Changing a minibinder against ribosomal protein bS16

The target was small ribosomal subunit protein bS16 from Candidatus Sungbacteria, possibly just one domain of it: MLTIRFQRTGRRNDPAFRIVLAEQRSKPKSGELEILGSHHPKTKSTTLKQERIVYWLSKGAKASATVHNLLIAKGVIHGKKVHVVKAKPAASAVT

The starting design was an 82-residue minibinder: QNPFKYYLKNFTPKEVIKEMEEMVENMPEEELEDPDELADPMMGIFLQYGEGLNPEEFYFLYELFEEMIAEARRRRRRRRLQ

Folding the sequences together gives this model.
């Protein structure tokens, strides 16, 4: 099954992430099949290949919970954000 | 030492650290040992808690999470050697 997930890149003191299409539980051997975007949390810079992302979702690719939330935040998909941290965050608990 | 120069609007640094510790403790070994598998959990924390952080505060949170991962790796490795 294909998934859309983050892949960490960048340096230790300047972390960056790619959004990639990969097979679920892909091995380090094969890595990503396609790069679908990038996200640099420190500068909050995001690049998304929206048409490619929508295409793969239409083909049944599954976005990780974190990618799912990012795509909603950026307006690429519609839906309800999910909690990525398994334990309820204190902020969520107080709402 | 504490880069949070203001409290996050919806939670305290202590609450964030506790959530990060719980995530790391519950993380499957294969995720814990593979840096590529850490990307989604890290981004999850930053998307959920990091909204108000400046770049330096973000960097501190990232380094703290990496330290927690390194500690957890050492702890689990010691248990396997006993």
């Amino acid at each position: 099954m294909l998934t859309i997930r983050f892949q960490r890149t960048g340096r230790r003191n300047d972390p960056a992430f790619r959004i990639v299409l990969a097979e679920q539980r892909s091995k380090p051997k094969s890595g990503e099949l396609e790069i679908l975007g990038s996200h640099h949390p420190k500068t909050k810079s995001t690049t998304l290949k929206q048409e490619r992302i929508v295409y793969w979702l239409s083909k049944g690719a599954k976005a990780s919970a974190t990618v799912h939330n990012l795509l909603i935040a950026k307006g690429v998909i519609h839906g309800k954000k999910v909690h990525v941290v398994k334990a309820k965050p204190a902020a969520s608990a107080v709402t | 030492q504490n880069p949070f120069k203001y409290y996050l609007k919806n939670f305290t640094p202590k609450e964030v650290i506790k959530e990060m510790e719980e995530m790391v403790e519950n993380m499957p070994e294969e995720e814990l040992e593979d840096p590529d598998e850490l990307a989604d959990p890290m981004m999850g924390i930053f998307l959920q808690y990091g909204e108000g952080l400046n770049p330096e505060e973000f960097y501190f949170l990232y380094e703290l999470f990496e330290e927690m991962i390194a500690e957890a790796r050492r702890r689990r490795r010691r248990r396997r050697l006993q």

The site combined the target's strand residues F6, R8, F17 and H39, its helical T66 and L70, and loops carrying N13, P15, P41 and K42. The binder faced it mainly with helices 4 and 5. All structures and outcomes here were predicted by computer, and none was measured. Each mutant was built on, and compared with, the best design so far.

1. G44F, Y59F and Y62F together left the ranking about level, so the starting design stayed. F44 reached the target's T66, H83 and V84, where glycine had made little contact. However, F59 only grazed target N13, and F62, lacking a hydroxyl, lost the hydrogen bond to target R8. Gains and losses may have cancelled.

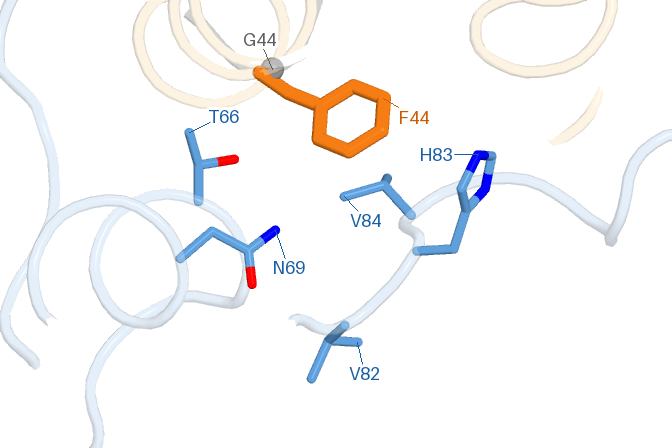
G44F is shown near target T66, H83 and V84, with the old side chain gray, the new one orange and target residues blue. These views use one predicted model apiece and draw its polar contacts as dashes; some don't hold up in repeat predictions, and the text doesn't count them.

2. E19Q with Y49R ranked worse and was dropped. Both original residues had only brushed the target around V85, and the mutant could not be placed reliably. Those faint contacts did not explain the loss.

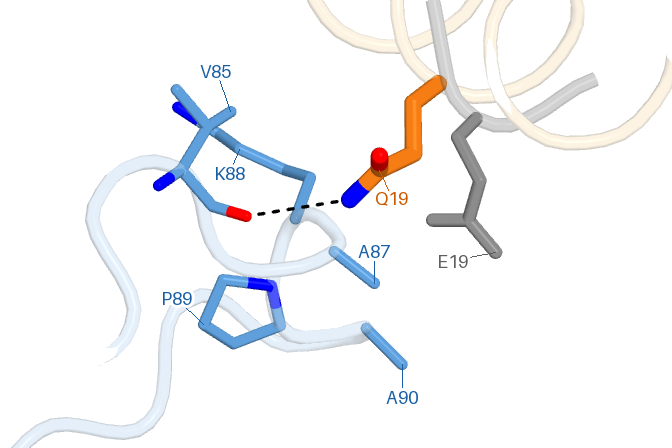
E19Q is shown near target V85, A87 and K88.

3. F11M and Y59R made no real difference to predicted binding and were not kept. Binder loop position 11 had no lasting target contact with either side chain. R59 only skimmed target N13, where tyrosine had rested, suggesting that the ring was dispensable.

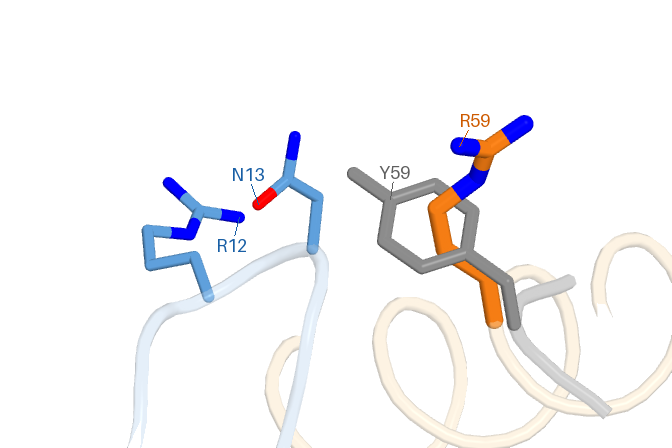
Y59R is shown beside target R12 and N13.

4. A39I plus M43L was predicted to diminish binding and was discarded. The binder's A39 had nestled against target F6, Q7, R8 and F17, and M43 against F6, F17 and H39. No dependable complex emerged. Branched side chains may have fitted poorly so close to the target's strands, though neither change was tested alone.

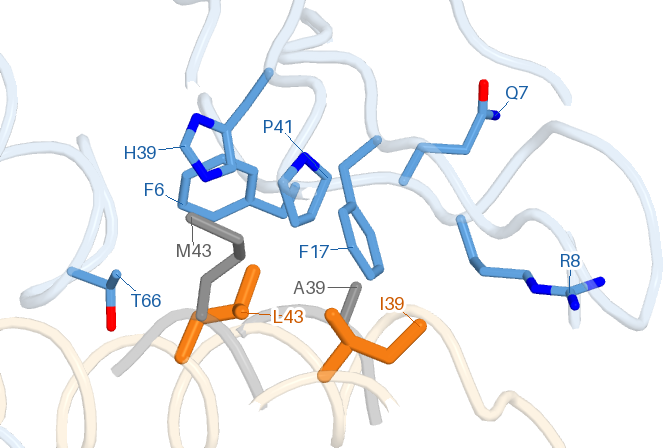
A39I and M43L are shown among target F6, R8, F17 and H39.

5. M43A with G44H ranked better and became the best design so far. A43 still touched target F6 and F17 but gave up H39, which the binder's L47 picked up. H44 lay against target T66 and V84, a surface glycine had hardly reached. Trimming one side chain and extending its neighbor plausibly seated helix 4 better, but the credit belonged to the pair.

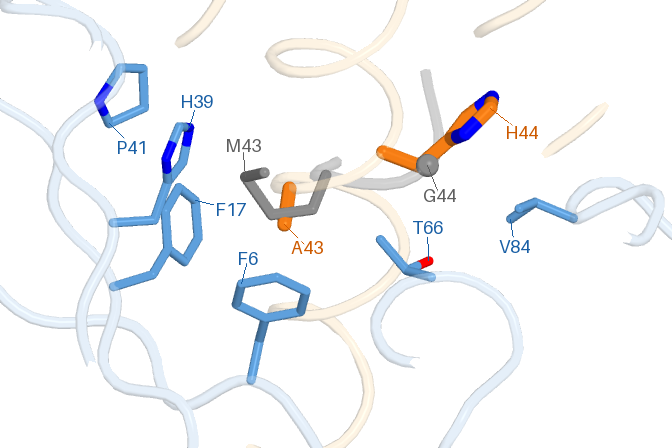
M43A and G44H are shown with target F6, F17, H39, T66 and V84.

6. D36A and Y59Q came out about even by the score, and mutant 5 stayed in place. Alanine gave up D36's salt bridge to target R5 and its hydrogen bond to the target's K29 backbone. Q59 traded contact with target N13 for a hydrogen bond to K42, which may have compensated.

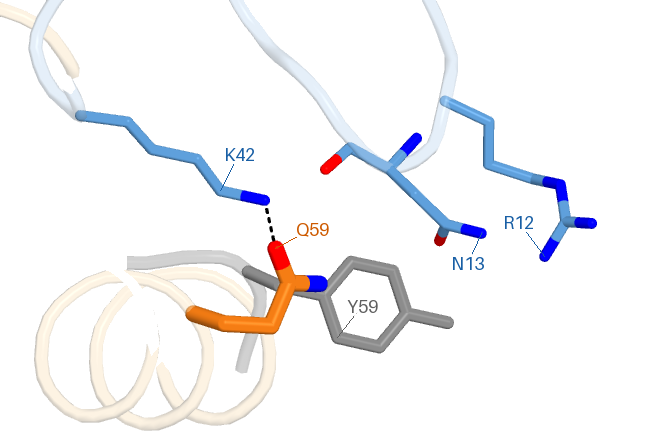
Y59Q is shown near target R12, N13 and K42.

7. The combination of D34E, G50A and E63I was inferior by the score and was set aside. Faint contacts vanished, from the binder's D34 to target R25 and P28 and from its E63 to target R12. A50 skimmed target K44 as glycine had, and binder F58 gained target P15. These small shifts offered no clear explanation.

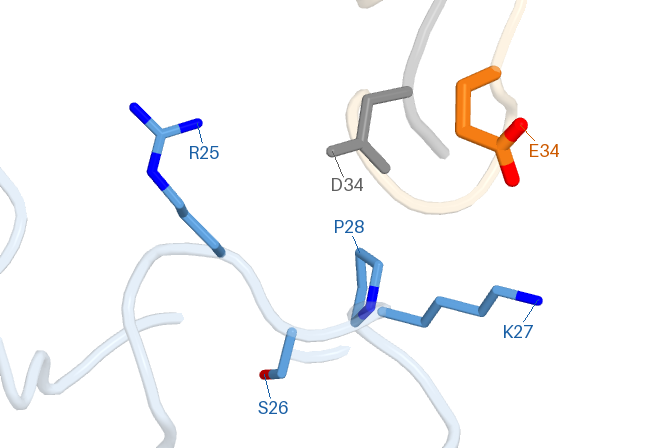
D34E is shown near target R25 and P28.

8. D40I with H44M ranked far worse and was rejected. The binder's D40 had hydrogen-bonded to the target's F6 backbone, S64 and T66, while H44 had covered T66 and V84. The mutant had no trustworthy placement. Isoleucine cannot form side-chain hydrogen bonds, so a polar anchor was probably lost, although H44M may have contributed.

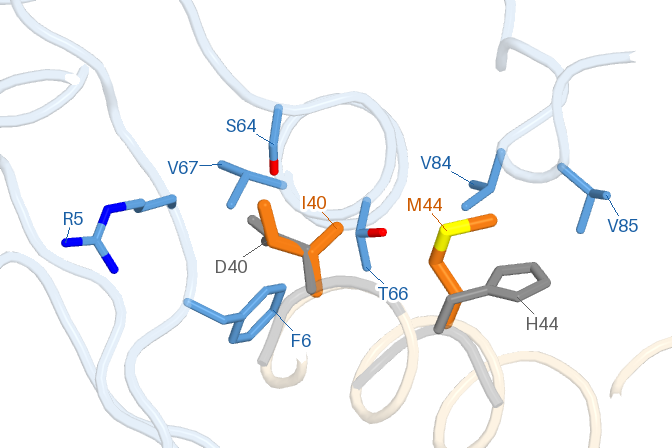
D40I and H44M, overlaid on the earlier design's pose, are shown with target F6, S64, T66 and V84.

9. A39Y and E63Q were predicted to diminish binding sharply and went no further. No convincing complex formed in the model. E63 had only grazed target R12, whereas A39 had sat snugly against target F6, Q7, R8 and F17. Crowding by tyrosine seemed the likelier cause, in line with mutant 4.

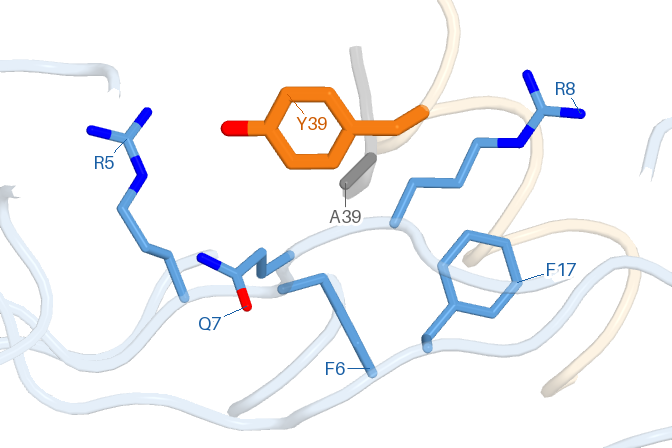
A39Y is shown with target F6, Q7, R8 and F17.

10. With D40I and L47V, the design was predicted to bind far more weakly, and mutant 5 remained the base. The binder again could not be positioned with confidence. Valine may have been too short to replace L47 against target F6, H39 and L70, but a second large drop involving D40I pointed toward the lost aspartate.

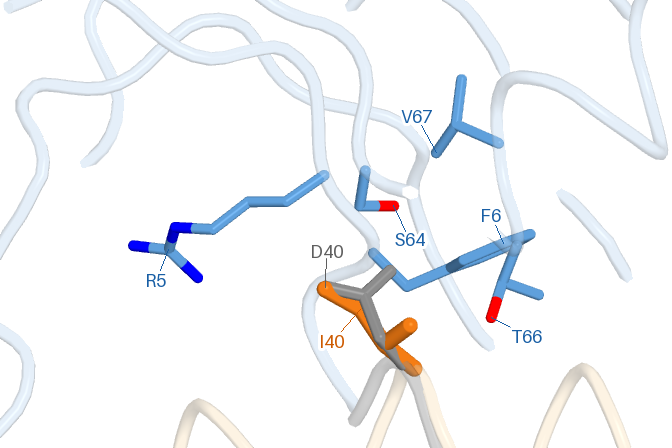
D40I, overlaid on the earlier design's pose, is shown with target F6, S64 and T66.

11. P28S, P35E and F58V were predicted to boost binding, and all were carried forward. In helix 4, E35 formed a salt bridge with target R8, where proline had made no lasting contact. V58 kept phenylalanine's contacts with target P41 and K42, and S28 stayed off the interface. Binder M42 also met target R8, while Y62 left it. The new charge pair was a plausible cause, though it was not isolated.

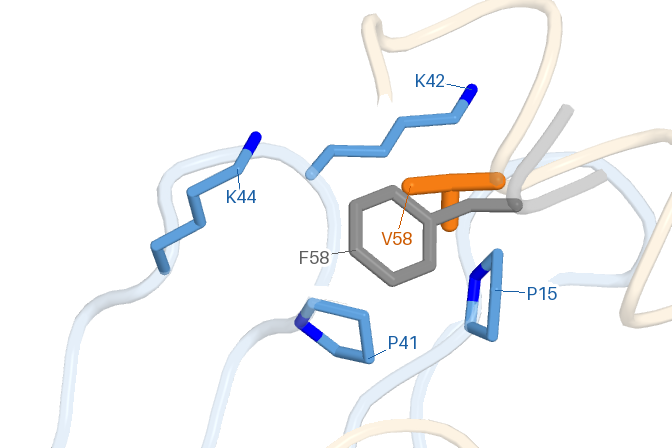
F58V is shown beside target P41 and K42.

12. M27E with G52D ranked worse than mutant 11 and was dropped. Binder position 27 made no regular target contact either way, and D52 lost glycine's faint touch on target K44. The contacts explained little, though both changes were in loops and might have disturbed the binder's own shape.

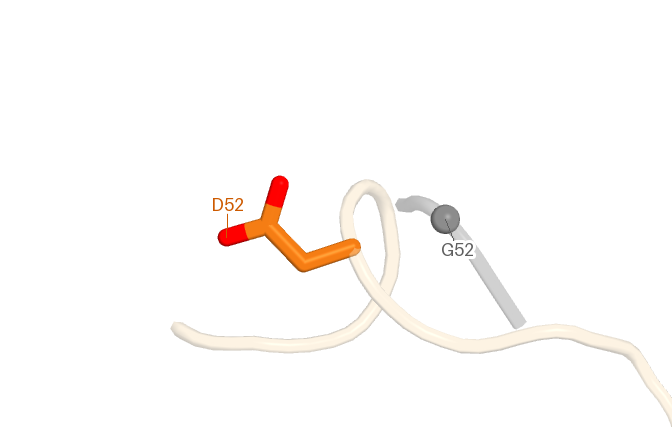
G52D is shown with no target residue near enough to be drawn.

13. H44F and V58Y gave a mutant predicted to bind more weakly, which was not kept. F44 touched target T66 and V84 just as histidine had. Y58 hydrogen-bonded to the target's P41 backbone but lost K42, and the binder's L53 lost its backbone hydrogen bond to target K44. The tyrosine may have displaced this edge of the interface.

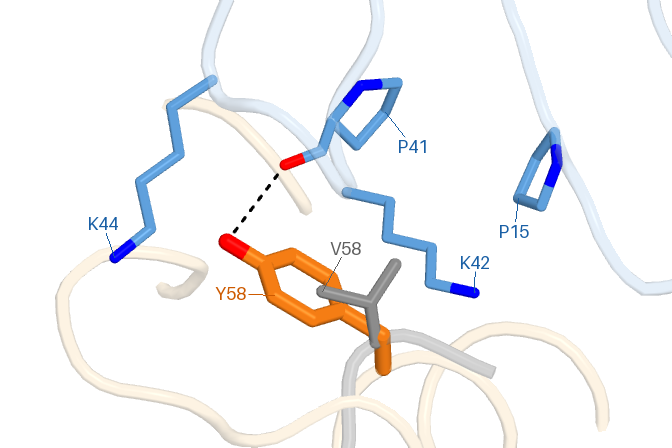
V58Y is shown near target P41, K42 and K44.

14. L38F with A43F was far inferior by the score and was discarded. L38 had only brushed target R8, but A43 had pressed against target F6 and F17, and the mutant had no reliable docked arrangement. A rigid ring probably could not fit where flexible methionine and small alanine had, although L38F could have shared the blame.

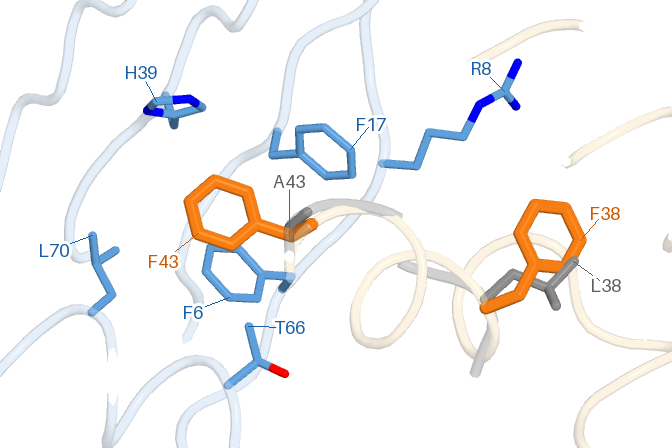
A43F and L38F are shown with target F6, R8 and F17.

15. P41A and Y59V were superior by the score and became part of the best design so far. V59 kept contact with target N13 and added K42. The binder's A41 had no lasting target contact, but replacing proline may have relaxed helix 4. Binder N26 gained target A87 and D36 regained its salt bridge to target R5, while D40 let go of target F6. Neither change could be credited alone.

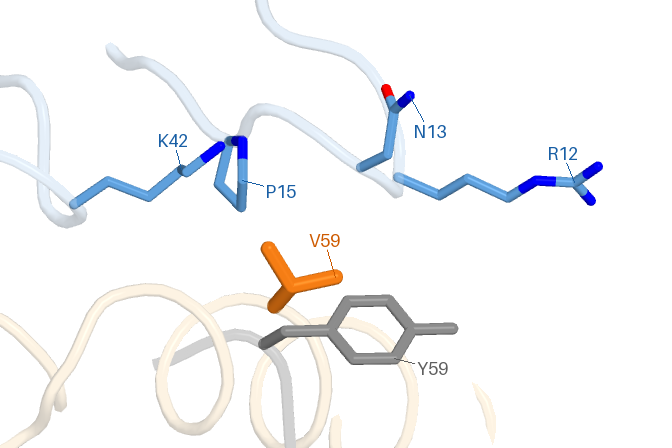
Y59V is shown with target N13 and K42.

16. D40E, Y62F and F65W ranked worse than mutant 15 and were dropped. The longer E40 still hydrogen-bonded to target S64 and T66 and also reached R5 and F6, while W65 stayed off the interface. F62 added contact with target R8, as did binder A39. However, the salt bridge from binder E35 to R8 disappeared, along with contacts from binder N26 to target A87 and binder A39 to target F6.

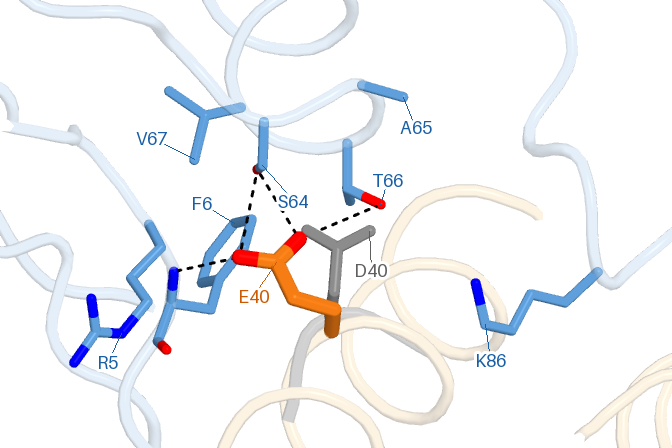
D40E is shown with target R5, F6, S64 and T66.

17. Y62F with L81A was predicted to diminish binding and was not adopted. Position 81 had no regular contact with the target. F62 kept target P15 but shifted from R12 to R8, and binder E35 again lost its salt bridge to R8, while N26 lost target A87. That made Y62F the likelier culprit.

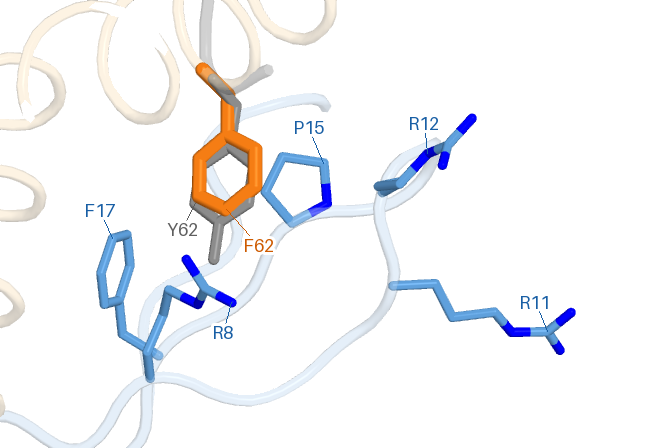
Y62F is shown with target R8, R12 and P15.

18. L53V and Y62F were inferior by the score, leaving mutant 15 in place. V53 preserved the hydrogen bond to target K44, as a backbone interaction can. F62 lay against target R8, P15 and F17 and left R12, and the same E35 and N26 contacts were lost.

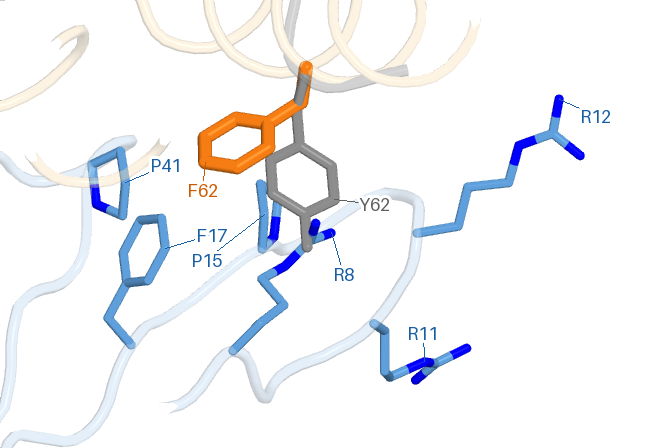
Y62F is shown near target R8, P15 and F17.

19. P55A with Y62F ranked worse and was set aside. A55 touched target K42 as proline had. F62 again moved from target R12 to R8, binder E35 lost its salt bridge, and D40 lost some contact with target T66. The repeated pattern suggested that phenylalanine here disrupted the E35 pairing with R8. That also fitted the level result of mutant 1, which had no E35.

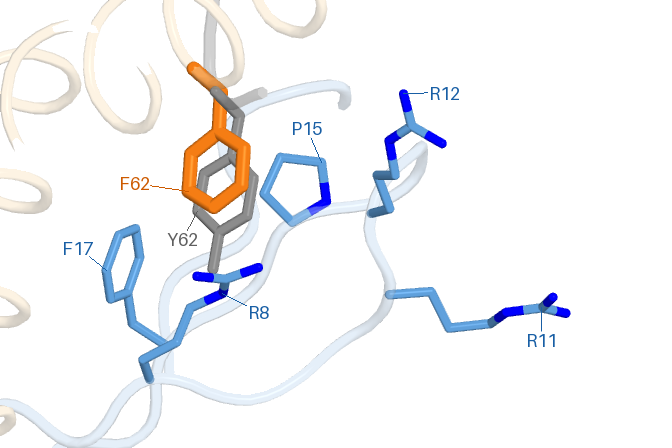
Y62F is shown among target R8, R12, P15 and F17.

The best design overall was mutant 15, carrying P28S, P35E, P41A, M43A, G44H, F58V and Y59V. It ranked far better than the start and had a confidently predicted interface: QNPFKYYLKNFTPKEVIKEMEEMVENMSEEELEDEDELADAMAHIFLQYGEGLNPEEVVFLYELFEEMIAEARRRRRRRRLQ

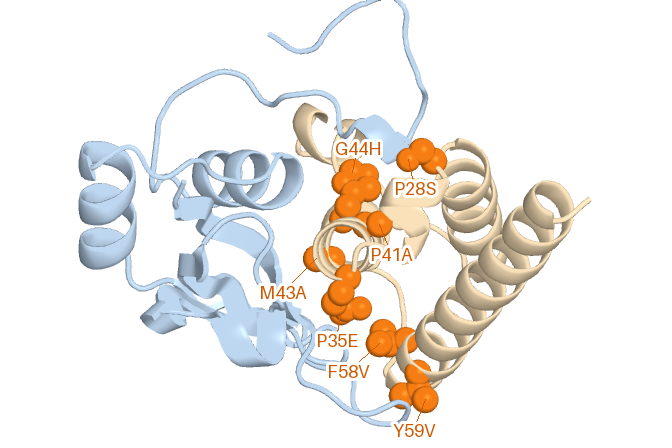
The whole final complex is shown with the target pale blue, the binder pale orange and side chains that differ from the start as orange spheres.

The predictions favored a binder whose helix 4 sat close to the target's F6 and F17, with alanine at 39 and 43 and larger hydrophobic residues at M42, F46 and L47 around them. They favored aspartate at 40 for hydrogen bonds to target S64 and T66, and histidine at 44 over target T66 and V84. Acidic residues met the basic rim, with binder E35 and E66 pairing with target R8, D36 with R5, and E37 with K86. On helix 5, the preferred design had compact valines at 58 and 59 near target K42, and tyrosine at 62 against target R12 and P15.

Since changes always came in groups, the warnings were inferences too. The predictions argued against bulky residues at 39, a ring at 43, a hydrophobic replacement for D40, and phenylalanine at 62 once E35 was present.